How does an antibody grip a surface that mixes acid, base and grease? This site on CutA, a divalent-cation tolerance protein from the Bacteroidota/Chlorobiota group, set glutamates beside aromatic rings, and arginines along helices that also exposed methionine and leucine. A side chain suited to one patch could easily offend the next.

The target sequence was: MEKNQDLQIVFVTTNHYENASMMARNIISEQLAACCSVVPNVTSFYNWEEKLIENNEYMMIIKTTAEKLNDLENRIQQLHEYEIPEIIAIPASSVSLSYLNWMNRVLPSNDNNL

The starting antibody Fv was: VH: EVQLVESGGGLIQPGGSLRLSCAASGLDPRDRRRSWVRQAPGKGLEWVSVIINERKTYYADSVKGRFTISRDNSKNTLYLQMNSLRAEDTAVYYCARLPGVGDSWGQGTLVTVSS VL: DIQMTQSPSSLSASVGDRVTITCQASQDVLFVFNWYQQKPGKAPKLLIYDISKLKTGVPSRFSGSGSGTDFTFTISSLQPEDIATYYCQQFSYFPFTFGQGTRLEIK

A model of the two together, with the target as the first chain:
């Protein structure tokens, strides 16, 4: 396991598989993320406008780099169906070397944009 | 099940104003993105406007500056304020859950702009 | 603005025929590309999203394909209830745009 400063795991929830799938396809094709998994059958509990809400949702688990986070968030905000989407990033403390190498190959740095 | 019902269409003279409403039921309280799409008689579909939130609204060039999209969350109602109406604004106006793939459309309300 | 050009504008075919409609975008729209069906006097209905994915409840005779700027909608065996106007749409970039429509009739 390699200690890592750059790999980010981003969680996004949405109400429809179709929205999750569409966002995933676009963020991967635009090189805003290296990988996106969609987890179905997530039960979410939260207060919204002073009511307790229980909803079935889909969770996206997105692997990207810190450099891409702002552009990733902006694109998710554009494509997401919610007014206030859940978008939470956490840094990976360690990553396997082979996976890190793969990620760096598929997500070139913006500084190398020539 | 989401249901969308448009109202407020009618006959108006060029230069006039009209406000369309779209009442929603069965709506996810977090999913309030809505679009207006119009269809002139015998013509194709034209996207008009979307509201993502109170600070993010977008318009087709043909209506920019004349139409204003807004919503009242307490009533789950979307509005389209149409000013400076022109004959080419004559259309059936649909309320729809766009952008996205959670497709729900109302049945439309007719706006006729003629002298 | 992204122009969406459908071909043909109208089409007549017999029950059982394979029907093909094309849509050309003026620039790459990635995967944010849908096909709609609109029957006379009714609101449009989503058939196909993300280029090729069938909406739940849509018959398997409908299909979509393509990439980038060139897209194809196919009905493998035309049925009488498929009389409608069909529209392509992108919403990858504002303003969202529809094709001009293809009116499909039975001979």
């Amino acid at each position: 396991m390699e200690k890592n400063q750059d790999l980010q795991i981003v969680f996004v929830t949405t109400n429809h598989y179709e929205n999750a799938s569409m966002m995933a396809r676009n963020i991967i094709s635009e090189q805003l993320a290296a990988c996106c998994s969609v987890v179905p059958n997530v039960t979410s509990f939260y207060n919204w406008e002073e009511k307790l809400i229980e909803n079935n949702e889909y969770m996206m688990i997105i692997k990207t780099t810190a450099e891409k986070l702002n552009d990733l968030e902006n694109r998710i905000q554009q494509l997401h169906e919610y007014e206030i989407p859940e978008i939470i990033a956490i840094p990976a403390s360690s990553v396997s070397l082979s996976y890190l190498n793969w990620m760096n190959r598929v997500l070139p740095s913006n500084d190398n944009n020539l | 099940e989401v249901q969308l019902v448009e109202s407020g269409g009618g006959l108006i003279q060029p230069g006039g104003s009209l406000r369309l409403s779209c009442a929603a039921s069965g709506l996810d309280p977090r999913d309030r993105r809505r679009s207006w799409v119009r269809q002139a008689p015998g013509k194709g579909l034209e996207w008009v406007s979307v509201i993502i939130n109170e600070r993010k609204t977008y318009y087709a060039d043909s209506v920019k500056g004349r139409f204003t999209i807004s919503r009242d969350n307490s009533k789950n109602t979307l509005y389209l304020q149409m000013n400076s109406l022109r004959a080419e604004d004559t259309a059936v106006y649909y309320c729809a859950r766009l952008p996205g793939v959670g497709d729900s459309w109302g049945q439309g309300t007719l706006v006729t702009v003629s002298s | 603005d992204i122009q969406m050009t459908q071909s043909p504008s109208s089409l007549s075919a017999s029950v059982g025929d394979r029907v093909t409609i094309t849509c050309q975008a003026s620039q790459d729209v990635l995967f944010v590309f849908n096909w709609y069906q609109q029957k006379p006097g009714k609101a449009p209905k989503l058939l196909i999203y993300d280029i090729s994915k069938l909406k739940t409840g849509v018959p398997s005779r409908f299909s979509g394909s393509g990439s980038g700027t060139d897209f194809t909608f196919t009905i493998s065996s035309l049925q009488p209830e498929d009389i409608a106007t069909y529209y392509c749409q992108q919403f990858s970039y504002f303003p969202f745009t529809f094709g001009q429509g293809t009116r499909l009739e039975i001979k």

Numbering ran sequentially along each chain; antibody residues are marked VH or VL. Every structure was a prediction, and every verdict on binding was computed from those structures rather than measured.

At the start, VH R30 lay against target Y46, W48 and Y82 and paired with E57, while VL faced the helices bearing target M22, R25 and R75. Each step applied replacements to the best design so far, the incumbent.

## Step 1: The second loops and CDR-L3

VH I52V + VL D50E + VL Y93F was predicted to be harmless, but no improvement, so the incumbent stayed. The longer VL glutamate kept the salt bridge to target R25 and added hydrogen bonds to S21 and the M22 backbone. The other two positions had scarcely met the target, and VL F94 slipped off target Q78. Extra hydrogen bonds brought no net gain.

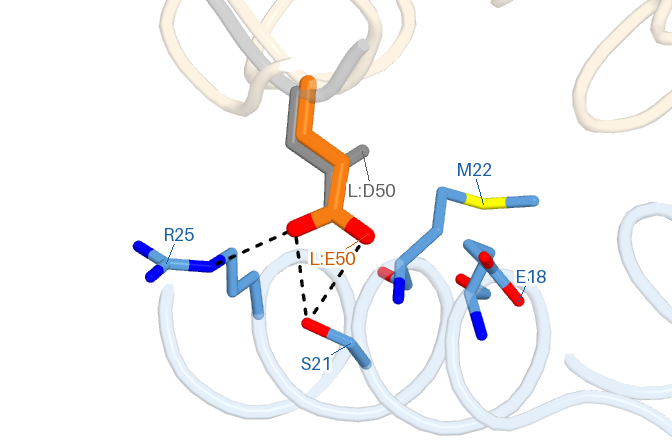
VL D50E is shown near target S21, M22 and R25, with the old side chain gray, the new one orange and target residues blue. Throughout, dashed lines are the polar contacts of just the one model drawn; the description keeps to bonds found in a majority of the models.

## Step 2: Moving charges

VH D31A + VL S52D + VL F94Y was predicted to be helpful and became the incumbent. VH D31 had pressed one negative charge against another, target E81; alanine kept the contact without the repulsion. VL D52 formed a salt bridge to target R25 where serine had made no lasting contact, while VL Y94 left target Q78. Better charge matching was the likely reason, though no replacement was tested alone.

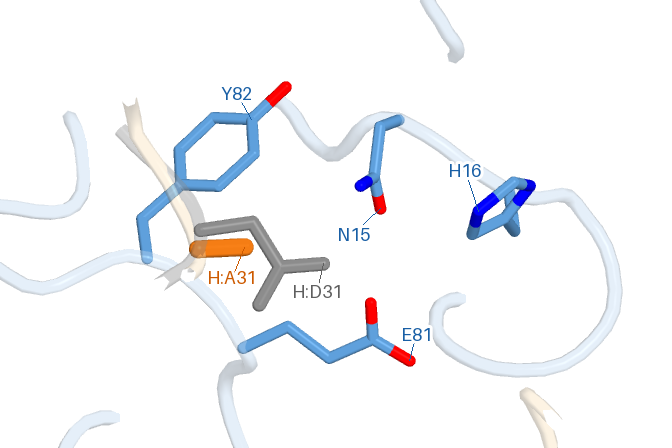
VH D31A is shown with target N15, H16, E81 and Y82.

## Step 3: A base in CDR-H1

On its own, VH R33K was predicted to be harmless, and the incumbent stood. Arginine had rested on target E81 and hydrogen-bonded to the H80 backbone. Lysine did both and also reached the backbones of target Q77 and Y82. An ammonium group suits carbonyl oxygens at a helix end, yet it offered no clear advantage here.

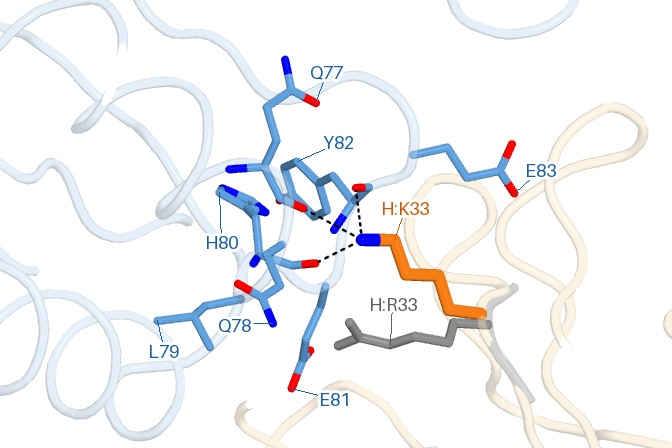
VH R33K is shown beside the target stretch from Q77 to E83.

## Step 4: Lysine in company

The combination VH R33K + VH G102S + VL L30G was predicted to be helpful and was carried forward. Lysine repeated its backbone bonds. In CDR-H3, serine gave target E81 a hydrogen bond that glycine had not offered, and VL G30 removed a leucine that had leaned on acidic target E30. Since lysine alone had changed little, the gain probably involved one or both companions.

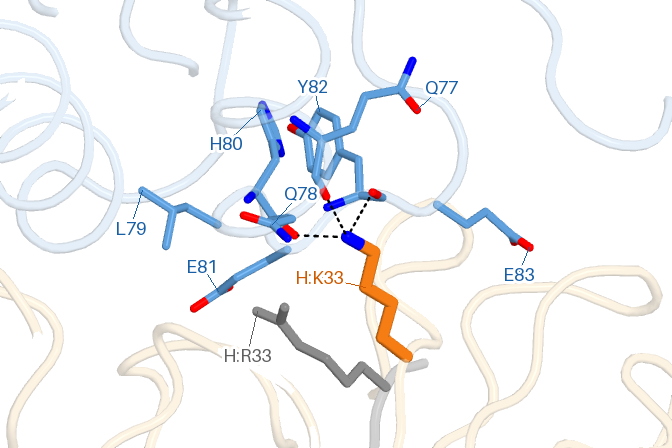
VH R33K is shown with target Q77, H80, E81 and Y82.

## Step 5: Bulk in the third loops

Predicted to be helpful, VH P99M + VH V101Y + VL F91Y took over as incumbent. VH M99 settled against target E81, which proline had only grazed. VH Y101 lost valine's backbone bond to E81 but covered target H16 as well as E18. VL Y91 drew back from target M22, and VL D50 lost its bonds to R25. Broader packing by CDR-H3 may have outweighed those losses.

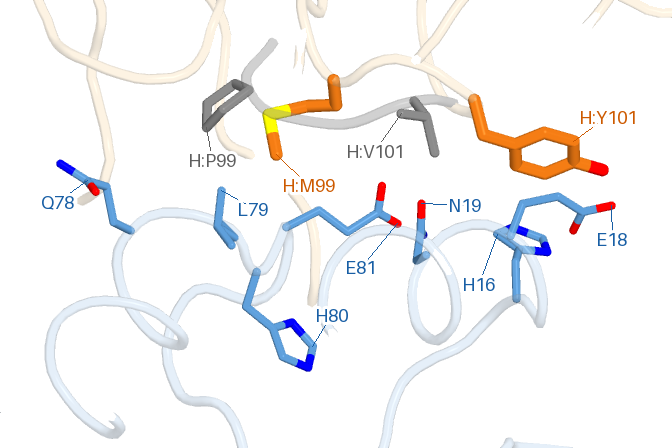
VH V101Y and VH P99M are shown with target H16, E18 and E81.

## Step 6: Both flanks

VH P29D + VL V32Y + VL D52I was predicted to be severely harmful and was dropped. VH D29 traded proline's packing on target W48 for a salt bridge to K51 and an unfriendly neighbor, E49. VL Y32 left valine's partner, target M22, for N26, E30, R75 and L79, and VL I52 gave up the bridge to R25. CDR-H3 contacts shifted too, suggesting that the large ring had displaced the antibody.

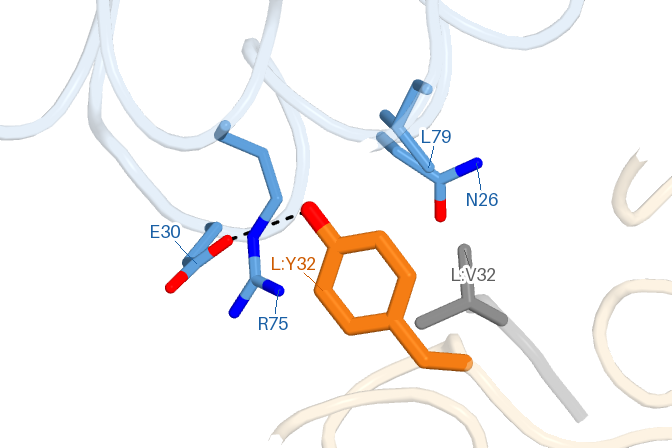
VL V32Y is shown with target N26, E30, R75 and L79, the old binder laid onto the new pose.

## Step 7: Hydroxyl groups

The trio VH S102T + VL G30Y + VL D52Y was predicted to be harmless, leaving the incumbent in place. VH T102 preserved the hydrogen bond to target E81 and added packing. VL Y30 reached target S29 and E30, beyond glycine's range, while VL Y52 met R25 with a hydrogen bond instead of a salt bridge. That bridge therefore looked dispensable.

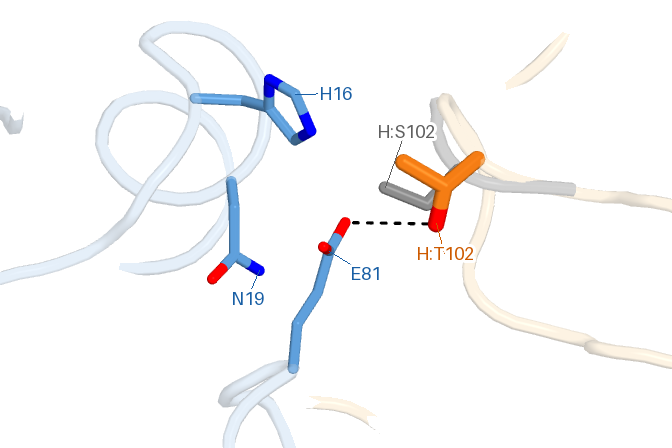
VH S102T is shown with target H16, N19 and E81.

## Step 8: One carbon in CDR-H2

VH I52V alone was predicted to be harmless and was not kept. Isoleucine and valine both merely brushed target E83, so trimming a carbon changed little.

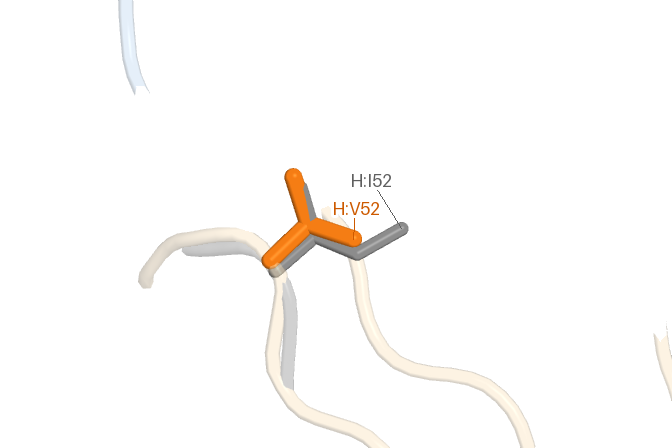
VH I52V is shown with no target residue close enough to draw.

## Step 9: The CDR-H1 arginines

For VH R30L + VH R32F + VL S92H, the prediction was harmful, and the incumbent held. VH L30 still touched target W48 and Y82 but lost Y46, the E57 salt bridge and the backbone bond to E83. VH F32 could not replace arginine's bridge to target E49. VL H92 retained serine's bonds to target R75, so the missing positive charges were the likelier cause.

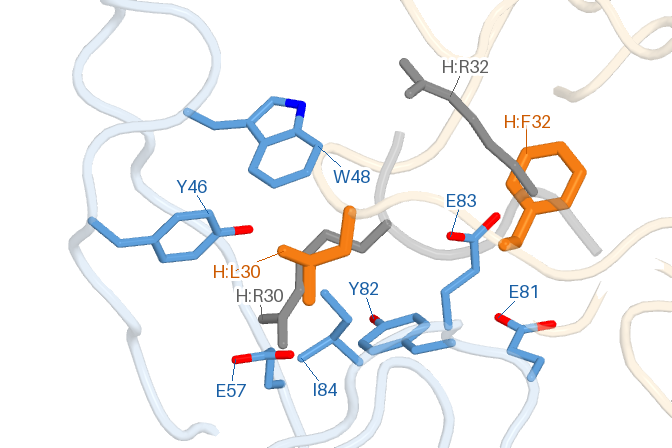
VH R30L and VH R32F are shown with target Y46, W48, E57, Y82 and E83.

## Step 10: Leucines and an amide

VH Y101L + VH S102L + VL S92N was predicted to be very harmful and was discarded. VH L101 kept target E18 but lost H16. VH L102 touched H16 and E81, yet had no hydroxyl for the carboxylate, and VH R97 also lost a salt bridge to E81. VL N92 maintained the bonds to target R75. Stripping polar partners from E81 plausibly did much of the damage.

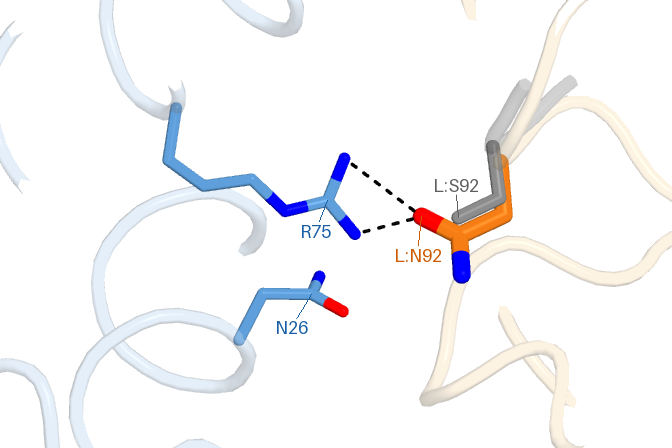
VL S92N is shown with target N26 and R75.

## Step 11: CDR-H2 and CDR-L1

A large harmful effect was predicted for VH N53Y + VL F31Y + VL V32K, so nothing was adopted. VH Y53 gained contact with target E83 and I84, and VL Y31 reproduced phenylalanine's contacts. VL K32 still touched target M22 and reached L79, placing a charge between greasy side chains where valine had sat. That may have been costly, as may the loss of bonds elsewhere to target R75, Q77 and E81.

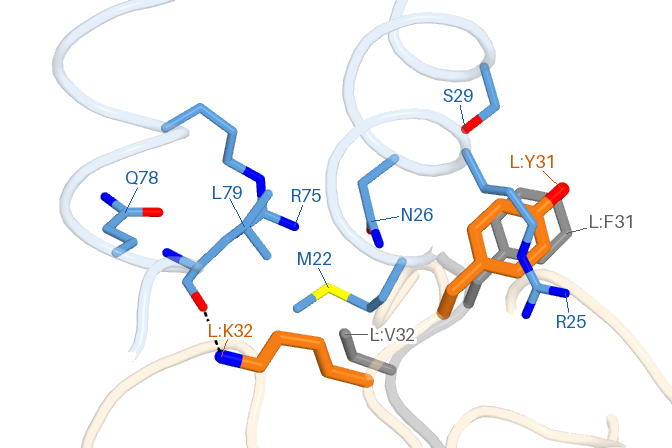
VL F31Y and VL V32K are shown with target M22, R25, N26 and L79.

## Step 12: Two aspartates and a ring

VH D28S + VL D52Q + VL Y93F came out as harmless in the prediction, and the incumbent remained. VH S28 removed a repulsion with target E81, while VL Q52 surrendered the salt bridge to R25; the effects may have cancelled, or both been small. VL F93 lay against target R75 just as tyrosine had.

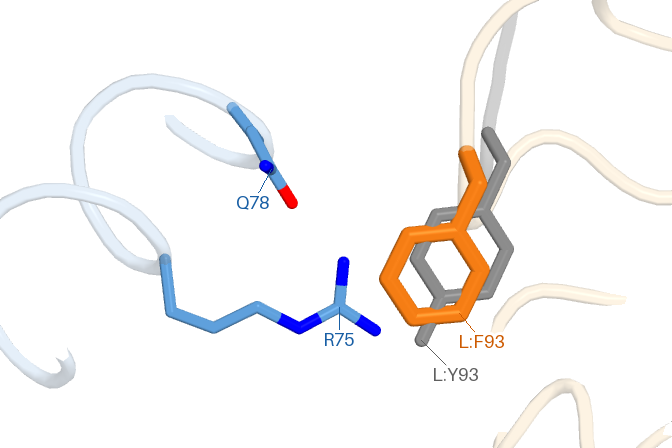
VL Y93F is shown with target R75 and Q78.

## Step 13: Within CDR-L2

The single replacement VL I51A was predicted to be helpful and gave a new incumbent. Neither side chain held any steady contact with the target. Next door, VL D50 regained its backbone hydrogen bond to target R25, while VL V32 left M22. The smaller residue may have let the loop settle differently, but the contacts did not fully explain the gain.

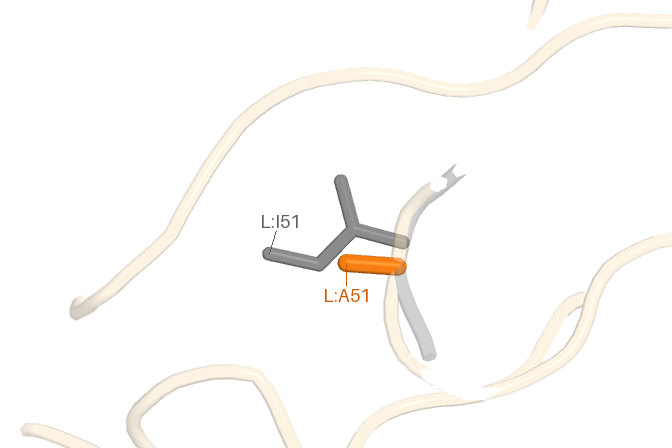
VL I51A is shown with no target residue near enough to draw.

## Step 14: A proline and two charges

VH P29M + VH R97L + VL D50N was predicted to be harmful and was set aside. VH M29 kept the backbone bond to target W48 and added packing on W48 and K51. VL N50 matched aspartate's contacts, and VH L97 lost only a glancing touch with target E81. The contacts offered no clear explanation; loss of proline's rigidity or of charge attraction was possible.

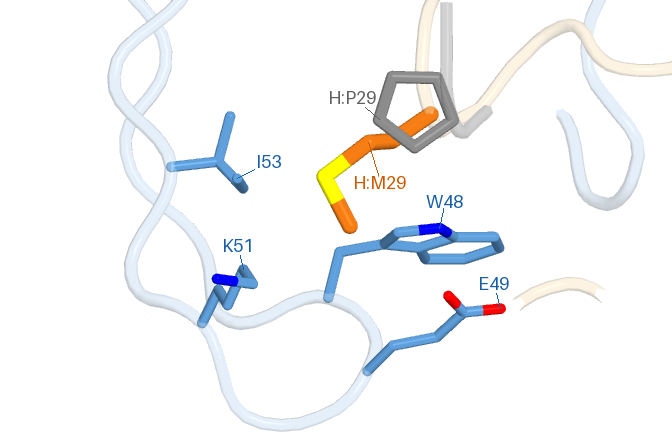
VH P29M is shown with target W48, E49 and K51.

## Step 15: Base, acid and aliphatic

Strongly harmful was the prediction for VH R32K + VH S102D + VL F31I, and the incumbent survived. VH K32 preserved the bridge to target E49. VH D102 lost serine's hydrogen bond to target E81, as expected when an acid faces an acid. VL I31 touched target M22 and R25 but lost phenylalanine's packing and backbone bond at N26. Either loss could have contributed.

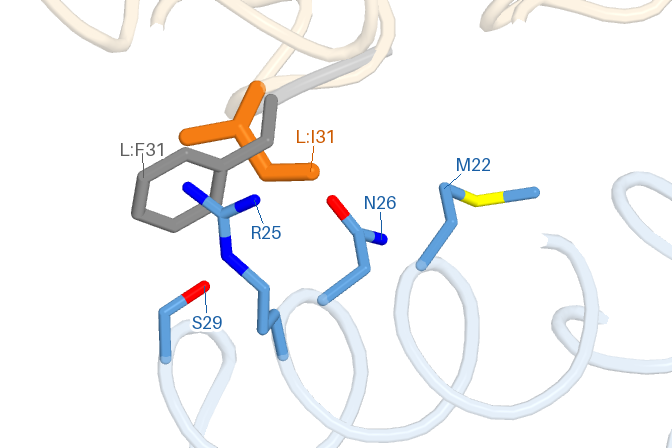
VL F31I is shown with target M22, R25, N26 and S29.

## What the target asked for

The best design came from step 13. It carried VH D31A + R33K + P99M + V101Y + G102S and VL L30G + I51A + S52D + F91Y + F94Y. It was predicted to bind far better than the start, with a confidently modelled interface.

Its sequence was: VH: EVQLVESGGGLIQPGGSLRLSCAASGLDPRARKRSWVRQAPGKGLEWVSVIINERKTYYADSVKGRFTISRDNSKNTLYLQMNSLRAEDTAVYYCARLMGYSDSWGQGTLVTVSS VL: DIQMTQSPSSLSASVGDRVTITCQASQDVGFVFNWYQQKPGKAPKLLIYDADKLKTGVPSRFSGSGSGTDFTFTISSLQPEDIATYYCQQYSYYPFTFGQGTRLEIK

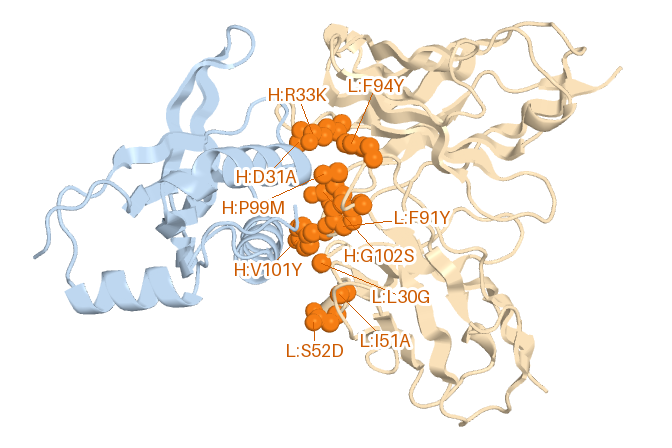
The final complex is shown with the target pale blue, the binder pale orange and side chains that differ from the start as orange spheres.

Because most replacements came in groups, these lessons remained inferences. On VH, the predictions favored R30 against target Y46, W48, Y82 and E57, with a base at position 32 for E49 and proline retained at 29. Around target E81, they favored a small neutral residue at VH 31, lysine or arginine at 33, methionine at 99 and serine or threonine at 102. Tyrosine at VH 101 covered target H16 and E18.

On VL, they favored an aromatic ring at 31 over target R25 and N26, a compact hydrophobe at 32, an acid at 50 near R25 and alanine at 51. VL 92 and 93 supplied hydrogen bonds and a ring for target R75, while VL 52 tolerated several polar side chains.

The predictions argued against an acid or a leucine at VH 102, bulk or charge at VL 32, and hydrophobic substitutes for the CDR-H1 arginines. Added contacts alone did not guarantee better predicted binding.